# Mutating an antibody Fv against bacterial thioredoxin

The target is a bacterial thioredoxin, a small redox protein with a pair of active-site cysteines. The site is a stretch of loops near those cysteines, bordered by helix and strand.

Target sequence: MSKSVMFFKSKSCPNCKQVEPVFNETIKHYKDNISATTVDITEDVQKAIDNGVMSVPTLIFFKDDIEVKRLTGVVPKDKIIQVIEGL

Starting Fv: VH: EVQLVESGGGLVQPGGSLRLSCAASGFDLRYHEIHWVRQAPGKGLEWVASIMPVIGHESYADSVKGRFTISADTSKNTAYLQMNSLRAEDTAVYYCARPPGDDPEDPLDFAYWGQGTLVTVSS VL: DIQMTQSPSSLSASVGDRVTITCRASQSTSRRFAWYQQKPGKAPKLLIYSASNLQSGVPSRFSGSRSGTDFTLTISSLQPEDFATYYCQQHSGDTATFGQGTKVEIK

All structures and effects on binding are computational predictions, not measurements. Numbering is sequential along each chain; antibody residues are labelled heavy or light, and unlabelled residues are the target's.

At the start, heavy Tyr31 lies against Ser12, Cys13, Pro14 and Val56, heavy Ile55 meets Ile41, Thr42 and Val45, and both chains touch Met54. Each trial mutates the template, the best design so far, and is compared with it.

## Trial 1: heavy Y31W + heavy V54L + light H91R

If these mutations are made, binding is likely to be much poorer. Heavy Trp31 still covers Ser12 through Pro14 but loses tyrosine's hydrogen bonds to Ser12 and Val56. Heavy Leu54 fits closer to Ile41 and Thr42, while light Arg91 only grazes Met54, where histidine made firm contact. The template stays.

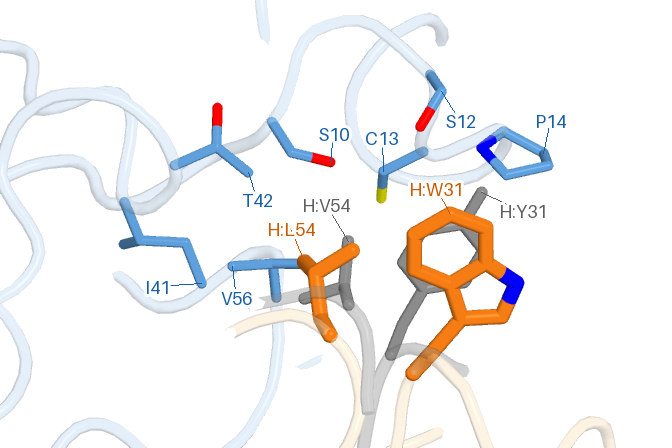
Heavy Y31W + V54L near Ser12, Pro14 and Ile41, with old side chains gray, new ones orange and target residues blue. Here and below, any dashes link polar atoms that lie close in one sampled model; some don't hold up in repeat predictions, and the text doesn't count them.

## Trial 2: heavy H32F + P104F

In this binder, the pair boosts predicted binding. Heavy Phe32 keeps the contact with Ser55. Heavy Phe104 still rests on Val75 and Pro76 and adds a main-chain hydrogen bond with Thr72. Proline is rigid and lacks an amide hydrogen, so replacing it may help the loop pair with the target, though neither mutation is tested alone. Both enter the template.

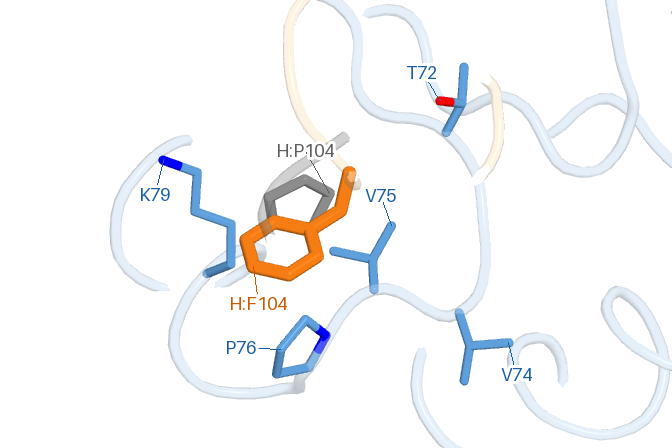
Heavy P104F beside Thr72, Val75 and Pro76.

## Trial 3: heavy Y31N + G101L + E105G

This variant is predicted to bind far more loosely. In the template, heavy Tyr31 covers the cysteine loop, heavy Gly101 bonds to the Gly73 backbone, and heavy Glu105 forms a salt bridge with Lys79. The variant cannot be placed reliably on the target, so its contacts are unknown. It is dropped.

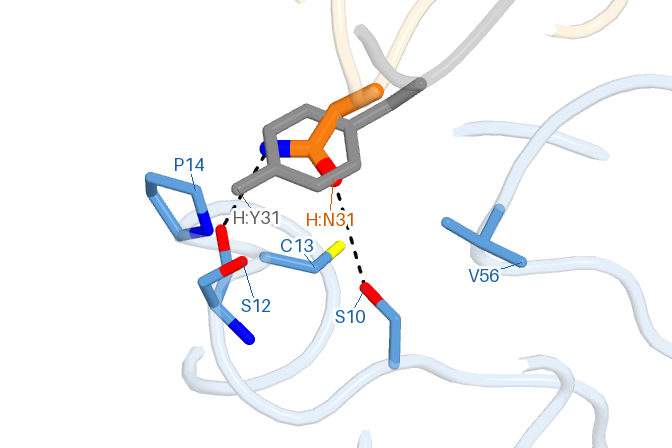
Heavy Y31N with Ser12, Cys13, Pro14 and Val56.

## Trial 4: heavy Y31H + H57L

Once these are introduced, the modelled interaction weakens sharply. They replace heavy Tyr31 at the cysteine loop and heavy His57 against Ile49. Again no dependable arrangement emerges, so new contacts cannot explain the result. Neither is kept.

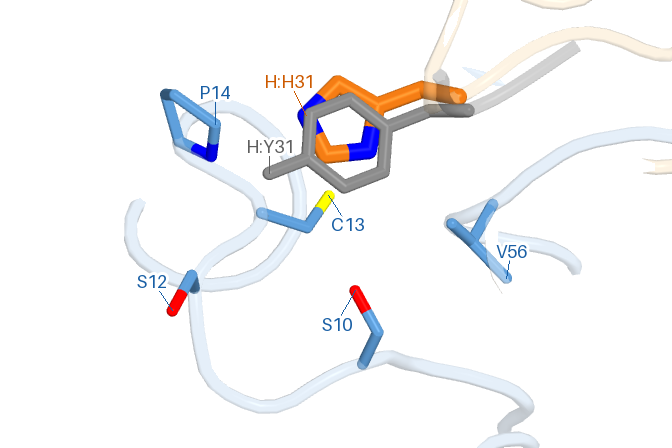
Heavy Y31H, overlaid on the template's pose, near Ser12, Pro14 and Val56.

## Trial 5: heavy Y31S

With this mutation, the Fv is expected to bind much less readily. Heavy Ser31 retains the main-chain bond with Val56 but loses the bond to Ser12 and all the ring's packing. A hydroxyl on so short a side chain apparently cannot replace tyrosine's reach and surface. The template keeps tyrosine.

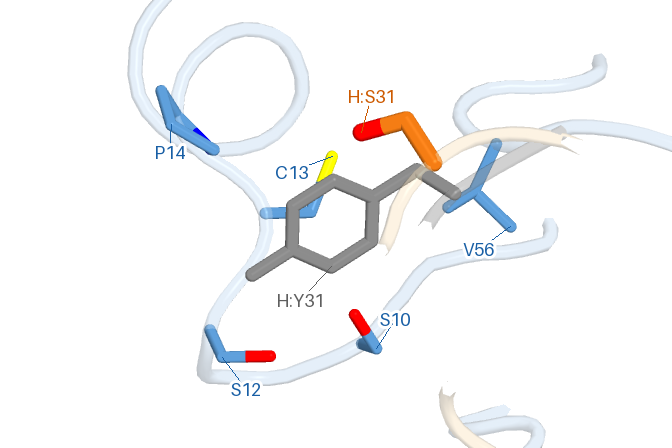
Heavy Y31S beside Ser12, Cys13, Pro14 and Val56.

## Trial 6: heavy I55E + D106N

The computed verdict is a large loss. Heavy Glu55 abandons isoleucine's patch on Ile41, Thr42 and Val45 and hydrogen-bonds to Asn15, while heavy Tyr31 loses Val56. This suggests that a charge on the largely nonpolar patch shifts the pose. Heavy Asn106 removes a like charge near Glu67 and gains contacts with Arg70 and Thr72, but the pair is discarded.

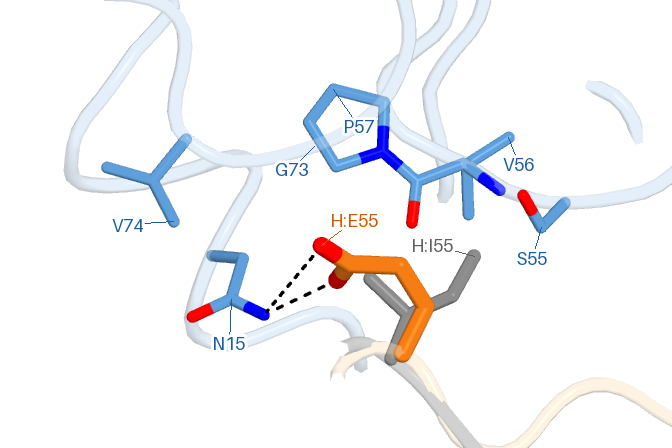
Heavy I55E near Asn15, Ser55 and Val56, with the old binder overlaid on the new pose.

## Trial 7: heavy D103N + D109F

If both are made, binding is likely to be better. Heavy Asn103 bonds to the Thr72 backbone and leans on Val75, where aspartate only brushed Thr72. Heavy Phe109 just reaches Met54. Heavy Glu105 gains Leu71 and light Arg31 gains Glu67 and Val68, although heavy Phe104 leaves Val75 and Pro76. Shedding both carboxylates may let the loop settle along the target strand. The template takes both.

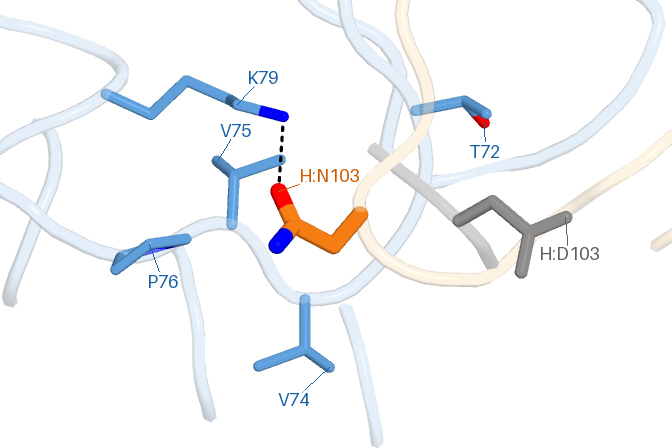
Heavy D103N beside Thr72, Val75 and Lys79.

## Trial 8: heavy H57V + heavy P99V + light D94Y

In this binder, the combination reduces predicted binding. Heavy Val57 and heavy Val99 preserve contacts with Ile49 and Met54, respectively. Light Tyr94 touches Ile49 and bonds to its backbone, where aspartate had no stable partner. Elsewhere, heavy Glu105 loses Leu71 and light Arg31 loses its Glu67 bond, perhaps outweighing that gain. The template stands.

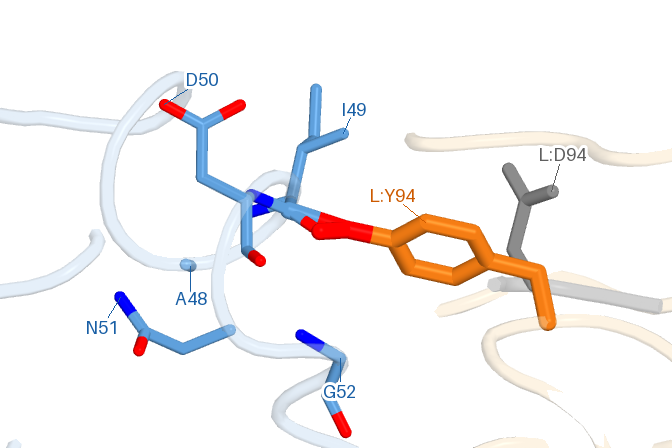
Light D94Y near Ala48, Ile49 and Gly52.

## Trial 9: light D94Y

With this mutation alone, the Fv is predicted to bind far more loosely. Light Tyr94 bonds to the backbones of Ala48 and Val53 and lies against Ile49, Gly52 and Val53, while light Arg31 again loses its Glu67 bond. These contacts hardly explain so large a drop. The milder result in trial 8 suggests that its heavy mutations partly compensate. Aspartate stays.

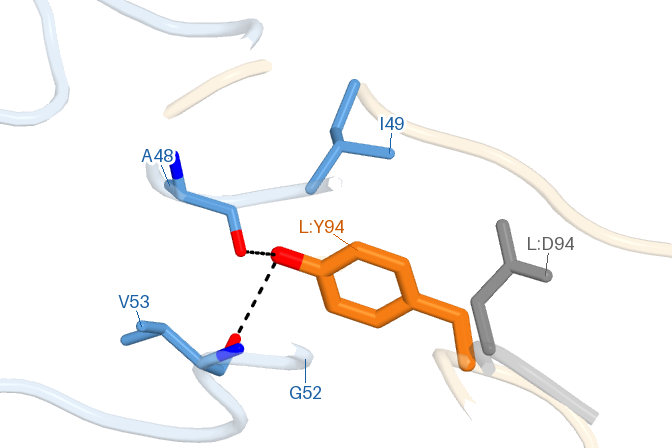
Light D94Y with Ala48, Ile49, Gly52 and Val53.

## Trial 10: heavy D106N

Once this is introduced, the modelled interaction weakens. Heavy Asp106 forms a salt bridge with Lys69 and holds the Arg70 backbone through both main chain and side chain. Asparagine keeps only the main-chain bond, and heavy Phe104 loses its Thr72 bond. Aspartate and asparagine are similar in size, so the carboxylate probably matters. It is retained.

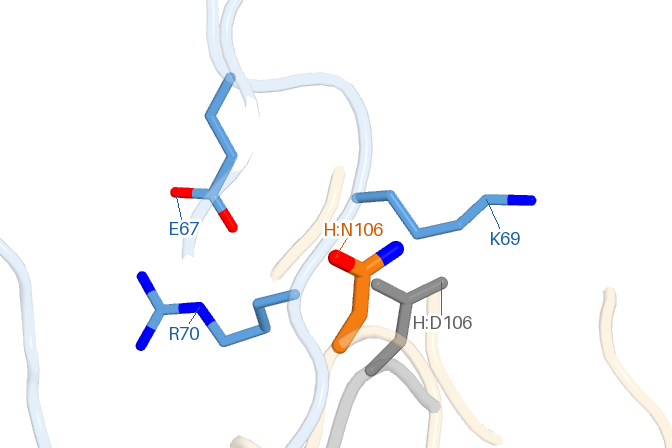
Heavy D106N beside Glu67, Lys69 and Arg70.

## Trial 11: heavy E33S + M52L + P99V

Carrying these, the Fv is expected to bind more readily. Heavy Ser33 keeps glutamate's contacts with Met54 and adds a hydrogen bond to its backbone, a job suited to a short hydroxyl side chain. Heavy Leu52 releases Ser55 but stays on Met54, as does heavy Val99. The fit around Met54 plausibly improves, though no single mutation can be credited. All three join the template.

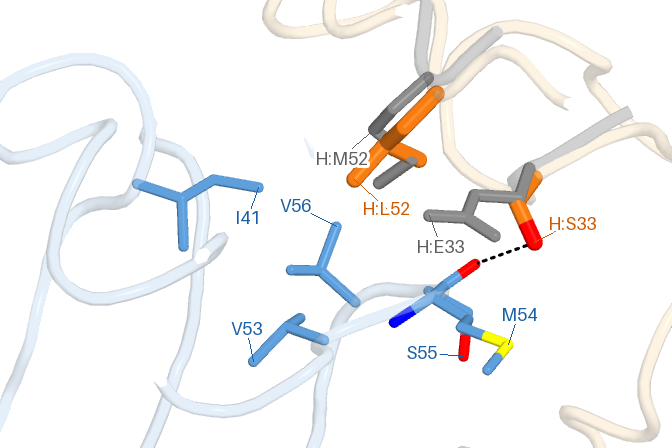
Heavy M52L + E33S around Val53, Met54 and Ser55.

## Trial 12: heavy D106Q + light G93S

The predicted verdict is a loss. Neutral heavy Gln106 gives up the Lys69 salt bridge and the side-chain bond to Arg70, echoing trial 10, and neighbouring loop contacts with Leu71, Thr72 and Pro76 disappear. Light Ser93, like glycine, only skims the target. Neither is adopted.

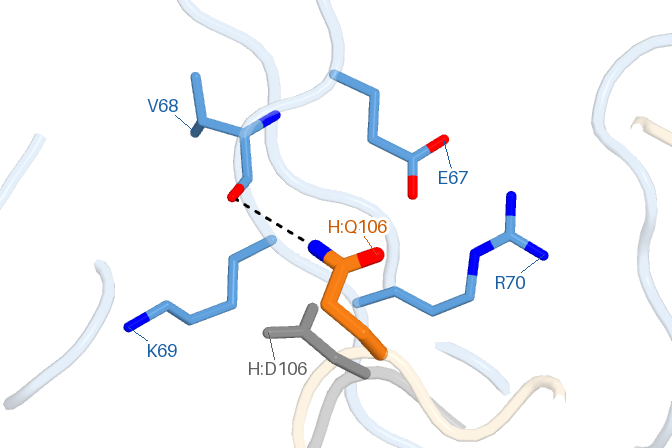
Heavy D106Q near Glu67, Lys69 and Arg70.

## Trial 13: heavy D102N + E105D

If this pair is made, binding is likely to be poorer. Heavy Asn102 gains a bond to the Val74 backbone. Heavy Asp105 still pairs with Lys69 but loses Lys79 and Leu71, and heavy Phe104 loses its Thr72 bond. Glutamate's extra length seems necessary to span both lysines. The template is unchanged.

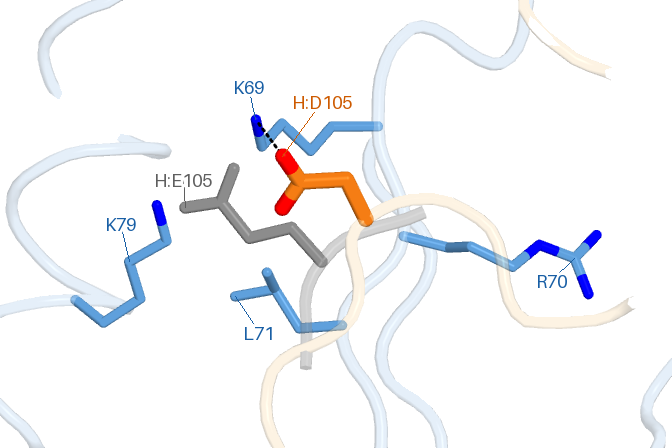
Heavy E105D with Lys69, Leu71 and Lys79.

## Trial 14: heavy F32Y + V54A + D106S

In this binder, the set greatly reduces predicted binding. Heavy Tyr32 keeps Ser55, but the smaller heavy Ala54 scarcely reaches Ile41. Heavy Ser106 trades the Lys69 salt bridge and Arg70 bonds for contact with Leu71 and Thr72. Lost charge and lost packing may both contribute, and the set is dropped.

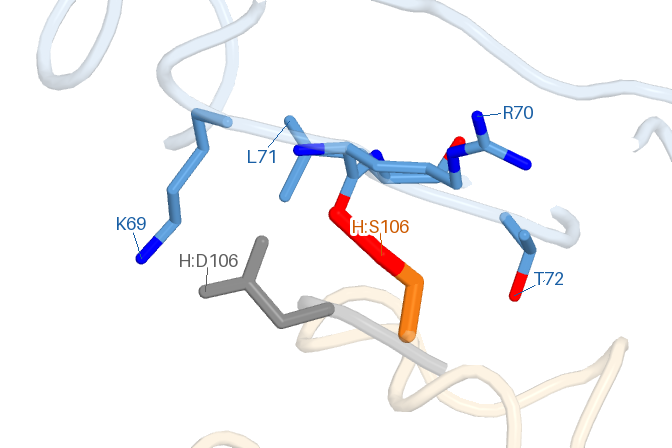
Heavy D106S along Lys69, Arg70, Leu71 and Thr72.

## Trial 15: heavy P100N + G101D + E105F

This variant is predicted to bind more loosely. Heavy Asn100 remains marginal, like the proline. Heavy Asp101 loses the Gly73 backbone bond, which may depend on glycine's flexibility. Heavy Phe105 cannot form the salt bridges with Lys69 and Lys79, and its ring finds little contact in exchange. The template remains.

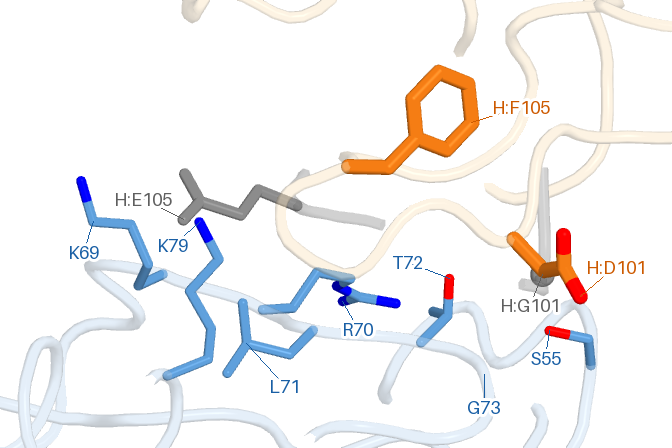
Heavy E105F + G101D near Lys69, Thr72, Gly73 and Lys79.

## Trial 16: heavy Y31S + D102V

Once these are introduced, the computed interaction weakens greatly. As in trial 5, heavy Ser31 holds only the Val56 backbone, which could account for much of the drop. Heavy Val102 stays peripheral, and its loop loses contacts with Met54, Gly73 and Pro76. Both are set aside.

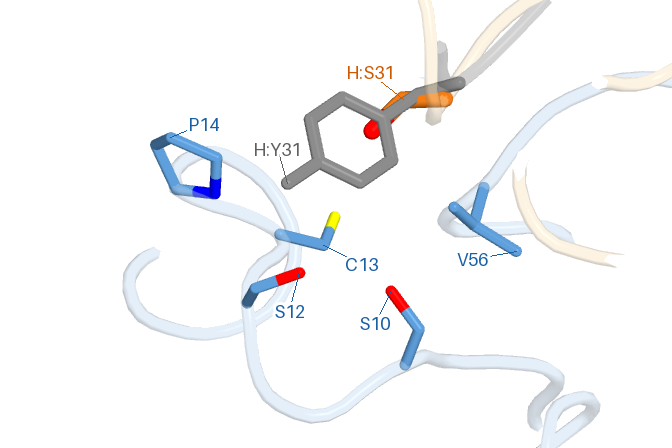
Heavy Y31S near Ser12, Cys13, Pro14 and Val56.

## Trial 17: light H91F

With this mutation, the Fv is expected to bind more readily. Both rings touch Met54, but nonpolar phenylalanine probably suits methionine better, consistent with charged arginine hardly engaging it in trial 1. Heavy Ile55 gains Thr42 and heavy Asn103 moves from Pro76 to Val75, while heavy Leu108 leaves Met54 and heavy Asp106 nears the like-charged Glu67. The mutation is kept.

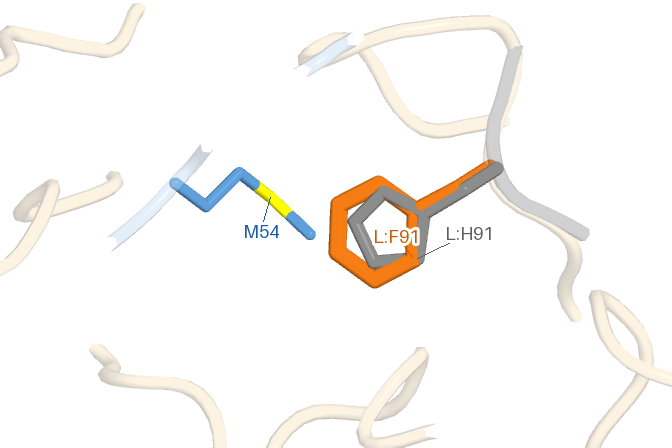
Light H91F against Met54.

## The final design and what the target favors

The best design comes from trial 17 and carries heavy H32F + E33S + M52L + P99V + D103N + P104F + D109F with light H91F. It is predicted to bind far better than the start, through a confidently modelled interface.

Final Fv: VH: EVQLVESGGGLVQPGGSLRLSCAASGFDLRYFSIHWVRQAPGKGLEWVASILPVIGHESYADSVKGRFTISADTSKNTAYLQMNSLRAEDTAVYYCARVPGDNFEDPLFFAYWGQGTLVTVSS VL: DIQMTQSPSSLSASVGDRVTITCRASQSTSRRFAWYQQKPGKAPKLLIYSASNLQSGVPSRFSGSRSGTDFTLTISSLQPEDFATYYCQQFSGDTATFGQGTKVEIK

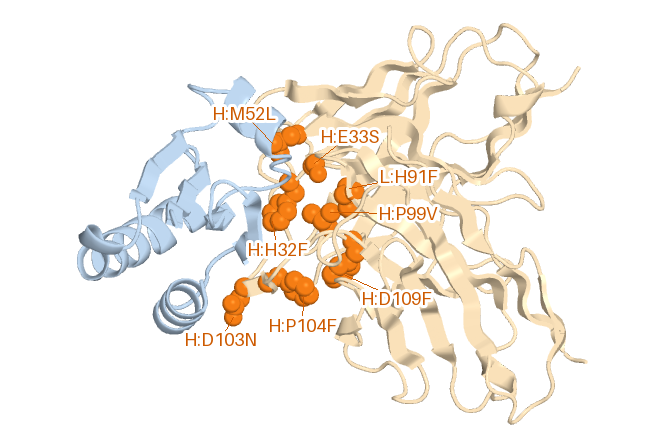
The final complex, with target pale blue, binder pale orange and side chains that differ from the start as orange spheres.

The predictions favor tyrosine at heavy 31, with its ring on the cysteine loop and its hydroxyl reaching Ser12. Around Met54 they favor nonpolar light Phe91 and, as part of a combined change, heavy Val99 and a small hydrogen-bonding heavy Ser33. Aliphatic heavy Val54 and heavy Ile55 suit the Ile41 patch.

Along Lys69 to Gly73, they favor a heavy CDR3 loop that pairs backbone to backbone, with heavy Glu105 spanning Lys69 and Lys79 and heavy Asp106 holding Lys69 and Arg70. They argue against replacing heavy Tyr31, neutralizing heavy Asp106 or placing tyrosine at light 94, despite its added contacts. Less certainly, since the evidence comes from combined mutations, they also disfavor charge at heavy 55 or light 91 and a shorter or uncharged residue at heavy 105.